Mutational analysis of an antibody Fv modelled against a cupin domain

The target was a cupin type-2 domain-containing protein from Bacillales: MEKKSVTTAKEYNQERFSKRIVFNEGGSTVFVLNFLPGQKLPAHKHSGTEVYLLILDGNGTFTINGTETGVTKDDVVHCSGEEEMSFENTGSTPVSLYVMLNKVPDERFVQNI

The starting Fv, numbered sequentially along each chain, was: VH: QVQLQQSDAELVKPGASVKISCKASGYTFTEKDIHWAKQKPEQGLEWIGYIDPKDGSTKYNEKFKGKATLTADKSSSTAYMQLNSLTSEDSAVYFCKRAGGNHWGQGTTLTVSS VL: DIQMTQSPASLSVSVGETVTITCRASENIDDDVAWYQQKQGKSPQLLVYAAIFLEDGVPSRFSGSGSGTQYSLKINSLQSEDFGSYYCQHSFKNPYTFGGGTRLEIK

In silico complex, binder last:
Amino acid sequence: MEKKSVTTAKEYNQERFSKRIVFNEGGSTVFVLNFLPGQKLPAHKHSGTEVYLLILDGNGTFTINGTETGVTKDDVVHCSGEEEMSFENTGSTPVSLYVMLNKVPDERFVQNI
Amino acid sequence: QVQLQQSDAELVKPGASVKISCKASGYTFTEKDIHWAKQKPEQGLEWIGYIDPKDGSTKYNEKFKGKATLTADKSSSTAYMQLNSLTSEDSAVYFCKRAGGNHWGQGTTLTVSS
Amino acid sequence: DIQMTQSPASLSVSVGETVTITCRASENIDDDVAWYQQKQGKSPQLLVYAAIFLEDGVPSRFSGSGSGTQYSLKINSLQSEDFGSYYCQHSFKNPYTFGGGTRLEIK
């Protein structure tokens, strides 16, 4: 068993958003993204995964396949890794996102479980 | 348009001090840190530290503590780096850079010569 | 201090070729890597940040990749204006060290 705190992964950088990896095990990656006001995560995909994230602090705006959605603390978001996503801290306080990239199980694993 | 204008080249003697300026324009000076870097001829870049112009707080590369002192003047939107007890090892081009994006000063050449 | 070991130190290549420059960090830096281009007598210019994202206005022939301790800058279809020096830098923890640089010369 490994236990880590997201508090130690909340690290902000004036240069650009920051990424801090918490776990990278079993084909899944857990990390925290940290945004000062006005910082952005450019549009991109996470092909071959499902994306789950929790807003730890603050508020901001996701854009998923061109559609904007406002989010705030305690919101949970899911999107397919095949969807193009971006994020901007449109608020006035820092934002931290807890993110899990989960590999989609192979159909053979589903059949055997 | 964001600009960082550094002071002119300096020729100084060993043991002296020098103060290099970096005047910011095109944005709100107190919103972004100012970083400083050193580049010696035929050598790479070294990060010196940064200053937060809002409150004057600083972080230094340990290598440059005691050598460099970073300050900022909000009223003139100018960051400063003072270098003390100069030796020939301090001869270099010094750059300021604003946090976030691609915003560099033009560089200030310091020559320490006896 | 985190060391950034950059290679090669220099390259001589022709226009149209593909170039890869690597940077190895002495410990994990969580993709906190920037790549800079520097022309002689000029300030460094940002090309890539957070290992993979292009700065606005940078040609798409530049790309960054890597994770953990191993990072690369790739230049596809090299142009004559691409000659100069290239540096990586991490911003993971103090001090924010640079790689030793790569001088790219056009044949």
């Amino acid at each position: 068993m490994e236990k880590k705190s997201v508090t130690t992964a909340k690290e902000y950088n004036q240069e650009r958003f920051s990424k801090r990896i918490v776990f990278n095990e079993g084909g899944s990656t857990v990390f925290v993204l940290n945004f000062l006001p006005g910082q952005k995560l450019p549009a991109h995909k996470h092909s071959g995964t499902e994306v789950y994230l929790l807003i730890l602090d603050g508020n901001g705006t996701f854009t998923i396949n061109g559609t904007e959605t406002g989010v705030t603390k305690d919101d949970v978001v899911h999107c397919s890794g095949e969807e193009e996503m971006s994020f901007e801290n449109t608020g006035s306080t820092p934002v931290s996102l807890y993110v899990m990239l989960n590999k989609v199980p192979d159909e053979r694993f589903v059949q055997n479980i | 348009q964001v600009q960082l204008q550094q002071s002119d080249a300096e020729l100084v003697k060993p043991g002296a001090s020098v103060k290099i300026s970096c005047k910011a324009s095109g944005y709100t000076f107190t919103e972004k840190d100012i970083h400083w870097a050193k580049q010696k001829p035929e050598q790479g870049l070294e990060w010196i530290g940064y200053i937060d112009p809002k409150d004057g707080s600083t972080k230094y590369n340990e290598k440059f503590k005691g050598k460099a002192t970073l300050t900022a003047d909000k009223s003139s939107s100018t960051a400063y780096m003072q270098l003390n007890s100069l030796t020939s090892e301090d001869s270099a081009v010094y750059f300021c850079k604003r946090a976030g994006g691609n915003h560099w000063g033009q560089g200030t050449t310091l020559t320490v010569s006896s | 201090d985190i060391q950034m070991t950059q290679s090669p130190a220099s390259l001589s290549v022709s226009v149209g070729e593909t170039v890869t420059i690597t940077c190895r960090a002495s410990e994990n830096i969580d993709d906190d890597v920037a790549w800079y281009q520097q022309k002689q007598g000029k300030s460094p210019q940002l090309l890539v940040y957070a290992a993979i994202f292009l700065e606005d206005g940078v040609p798409s022939r530049f790309s960054g990749s890597g994770s953990g301790t191993q990072y690369s800058l790739k230049i596809n279809s090299l142009q004559s204006e691409d000659f100069g020096s290239y540096y990586c830098q991490h911003s993971f923890k103090n001090p924010y060290t640079f790689g030793g640089g790569t001088r790219l010369e056009i044949k």

All structures and binding outcomes described here were computed, and none was measured by experiment.

The first mutant combined VL D30S and F92Q, and the predicted effect was negative. Both new residues still lay against target R20, and the serine kept a hydrogen bond to the target I21 backbone. However, it no longer packed against I21, and VL E55 lost its salt bridge to target R16. The starting Fv remained the reference.

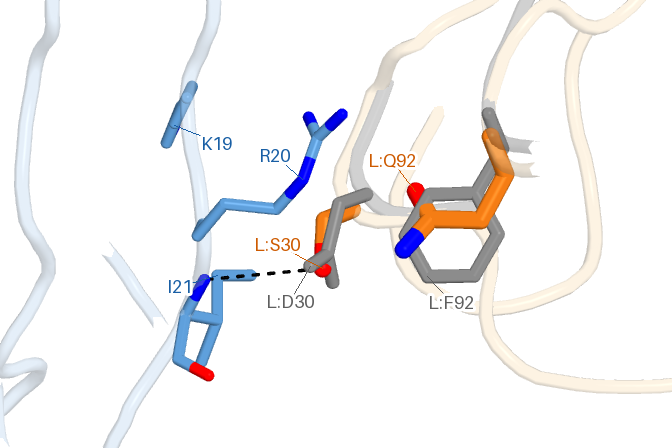
VL D30S and F92Q near target K19, R20 and I21, with old side chains gray, new ones orange and target residues blue. Throughout, dashed lines are the polar contacts of just the one model drawn; the text goes by what most predictions agree on, which may be fewer bonds.

VH D33Q with G100R had a positive predicted effect. The glutamine stayed against target Q14 but lost the aspartate's hydrogen bonds, and the VL E55 salt bridge also disappeared. The long arginine may have compensated by hydrogen bonding to the backbone of target Q14 and P37 and resting against Q39. This mutant became the reference.

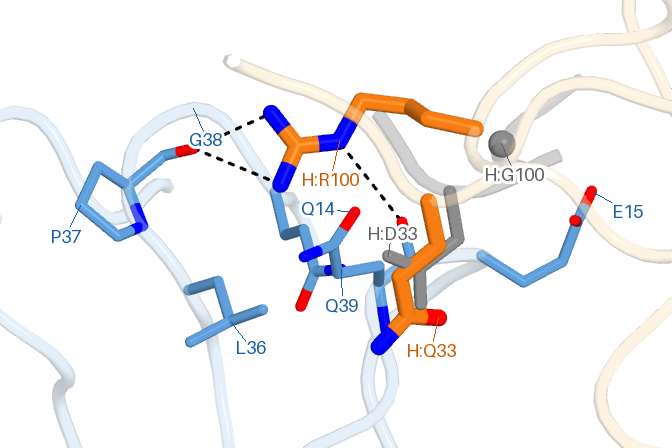
VH D33Q and G100R near target Q14, E15, P37 and Q39.

For VH Q33L with VL I52Q, the predicted effect was negative. Leucine packed against target Q14 as glutamine had, while VL residue 52, previously without a stable contact, only grazed target H44. These contacts did not explain the decline.

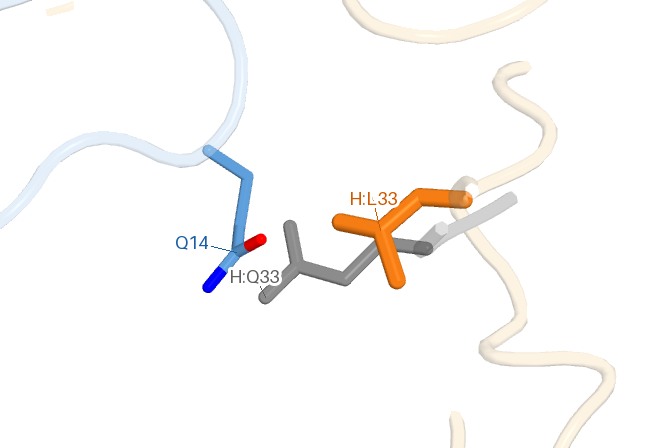
VH Q33L beside target Q14.

Pairing the reversion VH R100G with G101L gave a positive predicted effect. The arginine's contacts gave way to a main-chain hydrogen bond between glycine and target Q14, while the leucine found no lasting partner. VH H35 now packed against and hydrogen bonded to target E15, and VL Y96 bonded to target N13, suggesting a better-seated binder. The new reference thus differed from the start by VH D33Q and G101L.

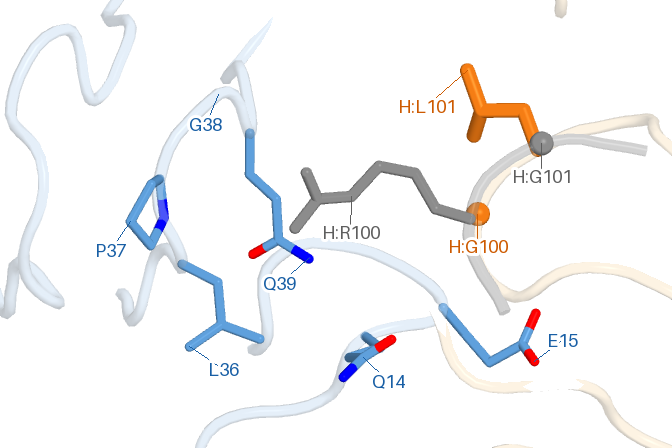
VH R100G and G101L near target Q14, E15, P37 and Q39.

VH G100R was then combined with VL S91N, with a strongly negative predicted effect. This time the arginine formed a salt bridge with target E11 but approached the like-charged R20. VL residue 91 lost its backbone hydrogen bond to target N13, and target E15 exchanged VH H35 and K97 for VH R98 and A99. The arginine's earlier contacts evidently depended on context.

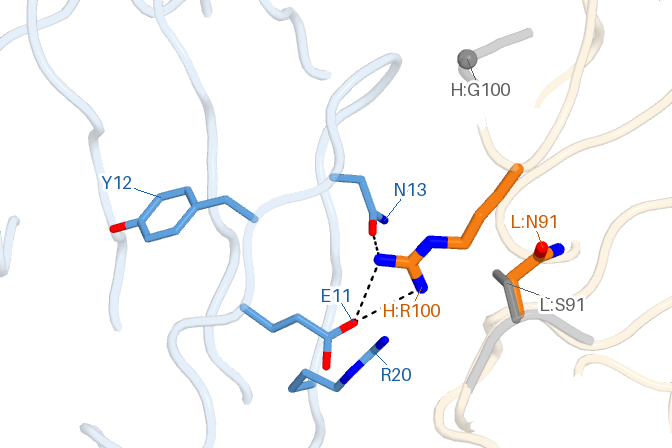
VH G100R and VL S91N near target E11, N13 and R20, with the old binder overlaid on the new pose.

The predicted effect of VH L101R with VL Y49E was negative. Neither residue at VH 101 held a steady contact. The glutamate formed a salt bridge with target R16, whereas the framework tyrosine had packed against both R16 and P42. A complementary charge may have been a poor substitute for that broad ring.

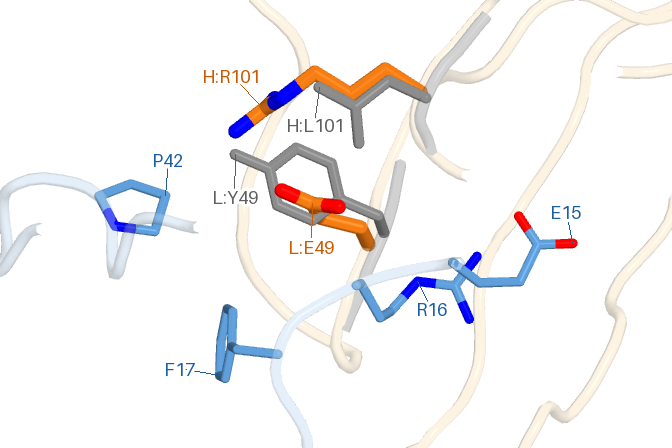
VH L101R and VL Y49E near target E15, R16 and P42.

VH Q33E with VL Y49T produced a strongly negative predicted effect, and the complex could not be modelled reliably. In the reference, the glutamine had engaged target Q14, and the tyrosine had covered target R16 and P42. Threonine may have been too short to do the same, although the two mutations were not separated.

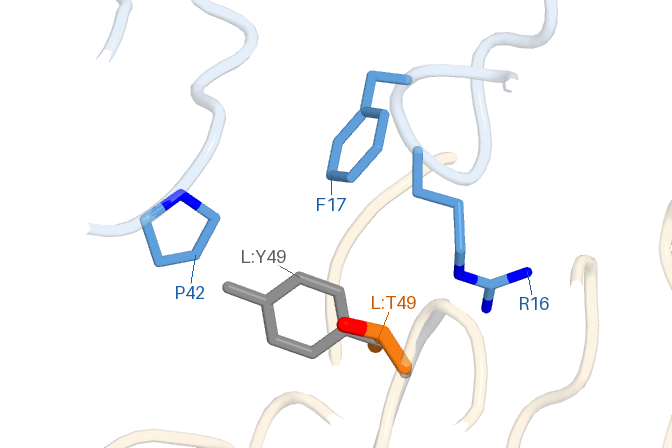
VL Y49T overlaid on the earlier pose near target R16, F17 and P42.

With VH A99N and G100H, the predicted effect was strongly negative. Residue 99 moved from target Q14 to E15, and the histidine bonded to target N13 in place of glycine's main-chain bond to Q14. VH Q33 also left Q14, and VH H35 lost its hydrogen bond to E15. The larger pair appeared to displace CDR-H3 along this target loop.

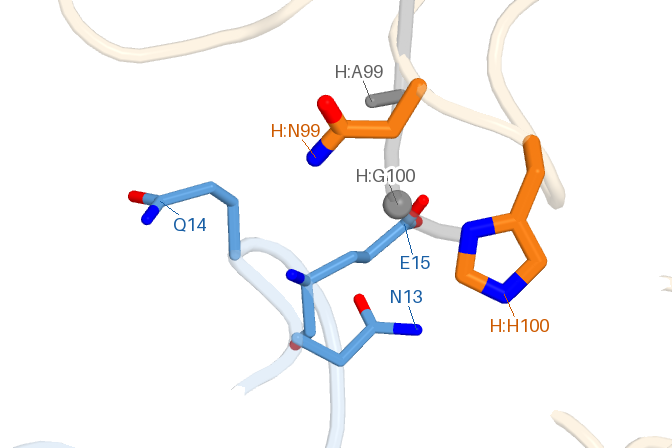
VH A99N and G100H near target N13, Q14 and E15, with the old binder overlaid on the new pose.

Introducing VL D30W and A34W had a strongly negative predicted effect and left the binding mode uncertain. The aspartate had lain against target R20 and I21 and bonded to the I21 backbone, while the alanine had only brushed target R16. Either tryptophan could have been too bulky for its site.

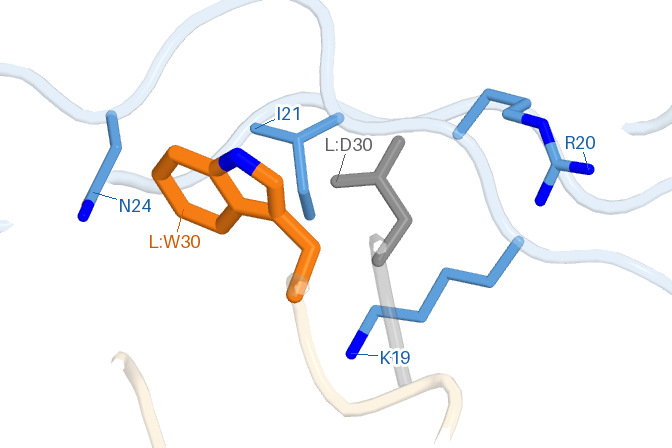
VL D30W near target K19, R20, I21 and N24.

For VH D52I with VL F53V, the predicted effect was also strongly negative, and no dependable pose emerged. The aspartate had been marginal, just reaching target Q14, but the phenylalanine had covered target F17, L41, P42 and H44. Shrinking the ring on this largely hydrophobic patch was the likelier cause.

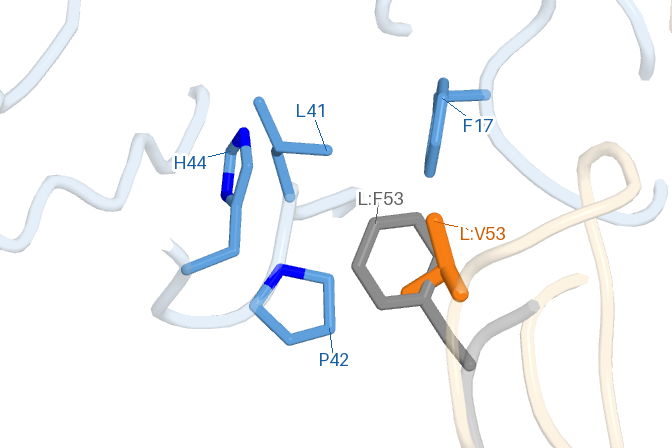
VL F53V near target F17, L41, P42 and H44.

VL F53W with S91G gave a strongly negative predicted effect, again without a trustworthy model. Tryptophan is aromatic but may not have fitted the patch occupied by phenylalanine. Glycine could also have loosened the CDR-L3 backbone, which had bonded to target N13.

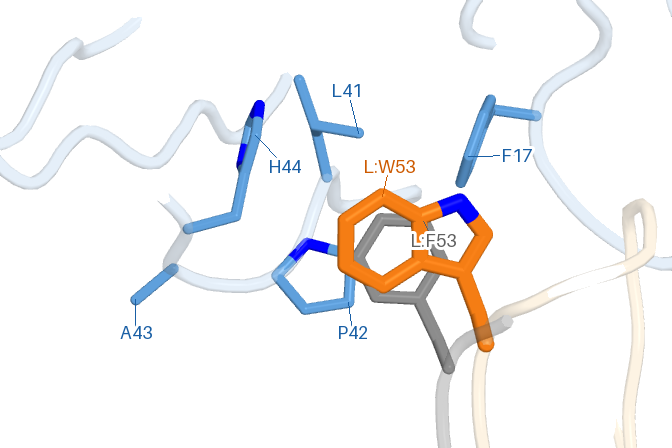
VL F53W near target F17, L41, P42 and H44.

The predicted effect of VH Q33Y with L101G was essentially neutral. Tyrosine packed against target Q14 without glutamine's backbone hydrogen bond, and the glycine lightly touched target E15 and R16. Gains, including the VL E55 salt bridge to R16, seemed to offset losses such as VH H35 packing against E15. The reference was unchanged.

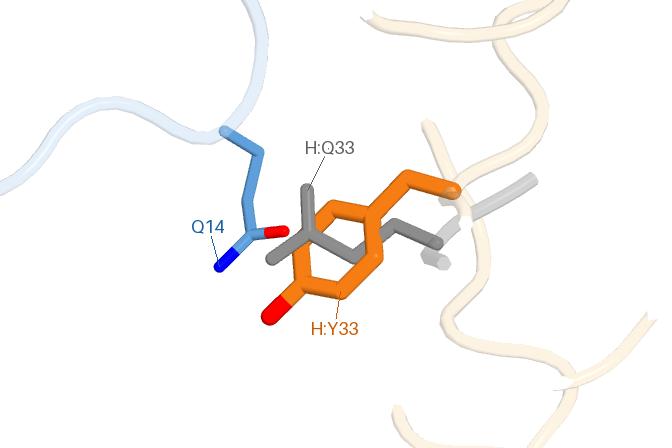
VH Q33Y beside target Q14.

VL D30Y with Y96F carried a negative predicted effect. The new tyrosine lay against target R20 but lost the aspartate's contacts with I21, and the phenylalanine lacked the hydroxyl to bond with target N13. New CDR-H3 backbone bonds to target E15 and R16 apparently did not compensate.

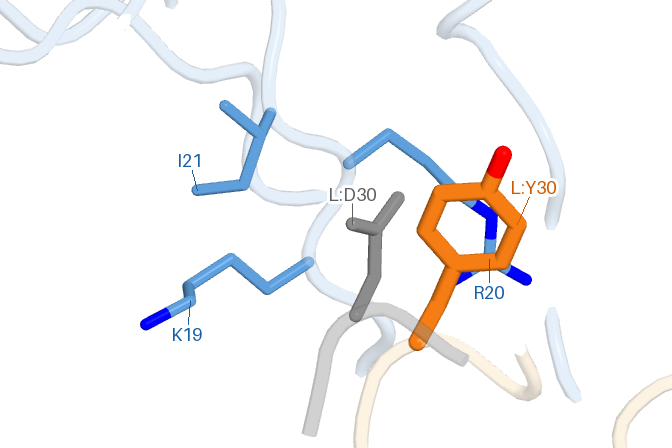
VL D30Y near target K19, R20 and I21.

When VL D31E was paired with Y49R, the predicted effect was strongly negative. The glutamate preserved the salt bridge to target K19 and added packing against it. The arginine lost the tyrosine's contact with target P42 and sat against R16, so lost packing and charge repulsion were plausible causes.

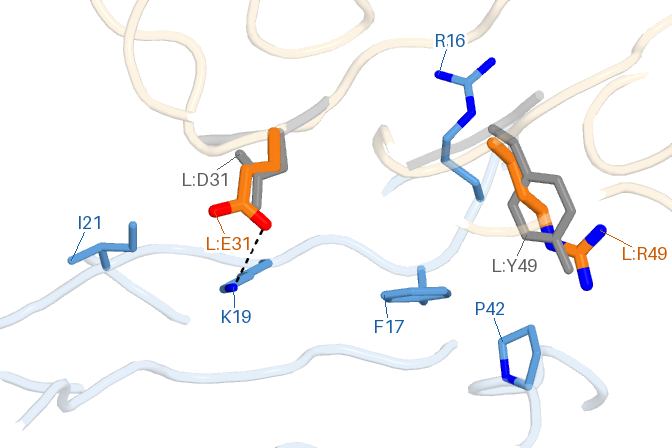
VL D31E and Y49R near target R16, K19 and P42.

VL D31W with A34W showed a strongly negative predicted effect. Residue 31 traded its salt bridge to target K19 for packing against K19 and I21, while residue 34 now pressed against target E15 and R16. VH H35 detached from E15 and VL Y96 from target N13, suggesting that the added bulk disrupted polar pairing.

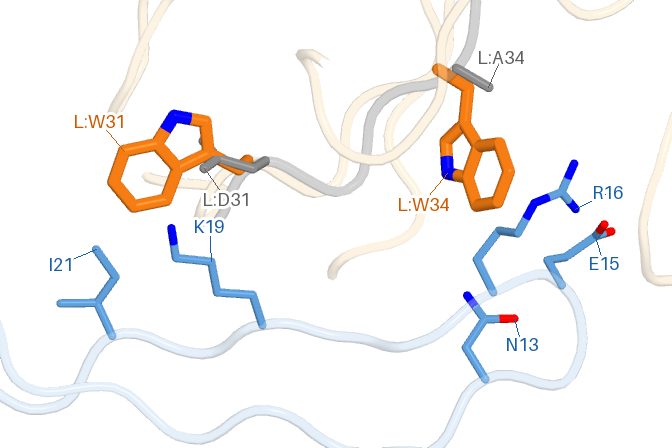
VL D31W and A34W near target N13, E15, R16, K19 and I21.

Combining VL D30N with Y49R led to a strongly negative predicted effect. The asparagine lost the bond to the target I21 backbone and only skimmed K19, R20 and I21. The arginine left target R16 and scarcely reached P42. Both mutations made VL more positive opposite a basic stretch of the target, which probably disfavored close approach.

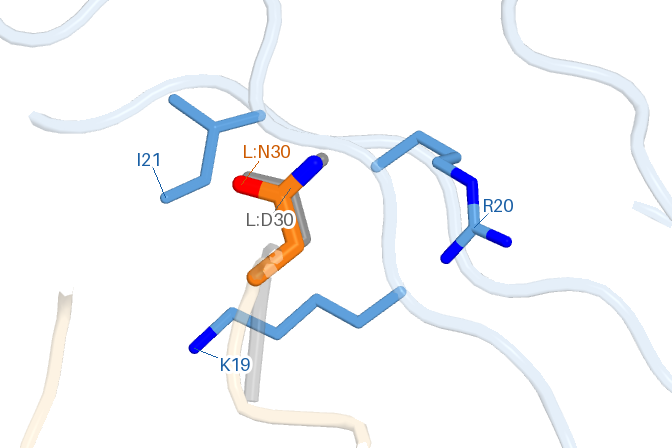
VL D30N near target K19, R20 and I21.

The predicted effect of VL D32H with F53K was strongly negative, and the binder could not be placed with confidence. The histidine removed the charge that had paired with target R20, and the lysine replaced the ring on the target F17 patch with a charged chain. Either change could have been responsible.

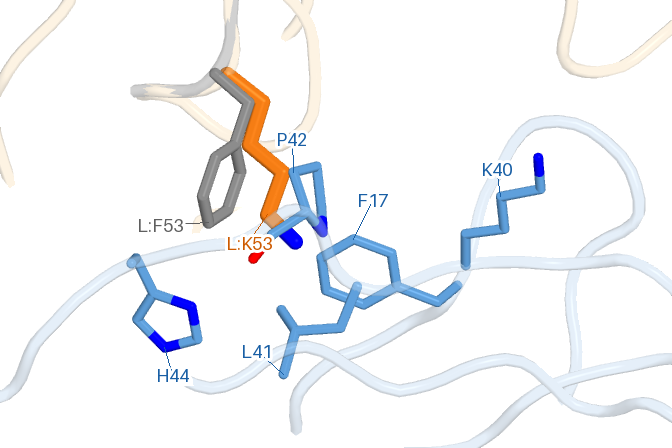
VL F53K overlaid on the earlier pose near target F17, L41, P42 and H44.

VH Q33L with VL F92R had a positive predicted effect. Leucine kept the packing against target Q14 but not the backbone hydrogen bond. The arginine still packed against target R20, despite their like charges and a lost backbone bond, and added a salt bridge to target E11. The VH G100 backbone also shifted from target Q14 to E15 and R16. Because Q33L had earlier appeared in a less favorable mutant, the new salt bridge was a plausible contributor, but it was not tested alone. This mutant became the reference.

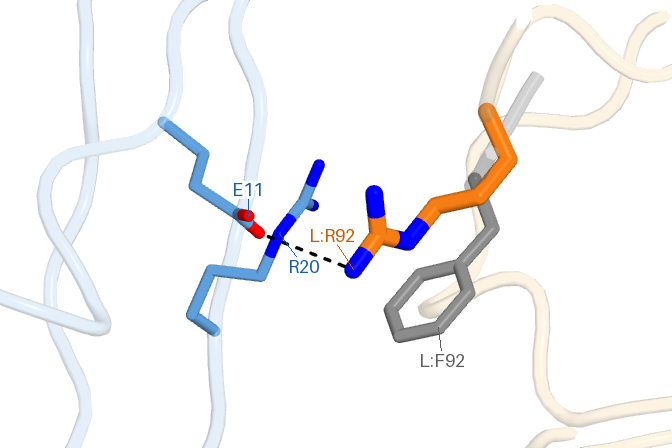
VL F92R near target E11 and R20.

That mutant was the best overall, carrying VH D33L, VH G101L and VL F92R relative to the start. Its predicted binding was much better than that of the starting Fv, and its interface was modelled with moderate confidence.

Its sequence was: VH: QVQLQQSDAELVKPGASVKISCKASGYTFTEKLIHWAKQKPEQGLEWIGYIDPKDGSTKYNEKFKGKATLTADKSSSTAYMQLNSLTSEDSAVYFCKRAGLNHWGQGTTLTVSS VL: DIQMTQSPASLSVSVGETVTITCRASENIDDDVAWYQQKQGKSPQLLVYAAIFLEDGVPSRFSGSGSGTQYSLKINSLQSEDFGSYYCQHSRKNPYTFGGGTRLEIK

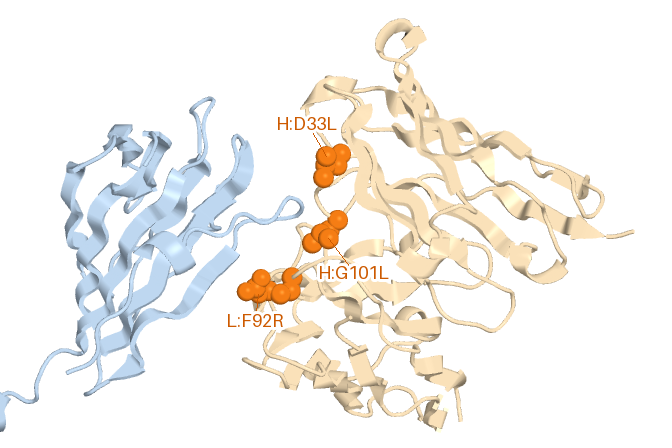
The final complex, with the target pale blue, the binder pale orange and side chains that differ from the start as orange spheres.

Overall, the predictions favored acidic residues facing the target's basic ones: VL D30 and D32 at R20, VL D31 at K19 and VL E55 at R16. Target E15 was held by VH H35, VH K97 and the backbone of VH G100 and L101, while target N13 bonded to VL D32 and S91. Target E11 offered a partner for arginine at VL 92. Aromatic packing was favored from VL Y49 against target R16 and P42, and from VL F53 against target F17, L41 and P42. VH 33 was more permissive, with glutamine, tyrosine and leucine all packing against target Q14, and VH 100 fared best as glycine once L101 was present.

The predictions argued against replacing VL Y49 or F53, removing the acidic residues of CDR-L1, placing tryptophan at VL 34, or enlarging VH 99 and 100 together. Because every mutant carried a pair of mutations, these preferences remained inferences about individual positions.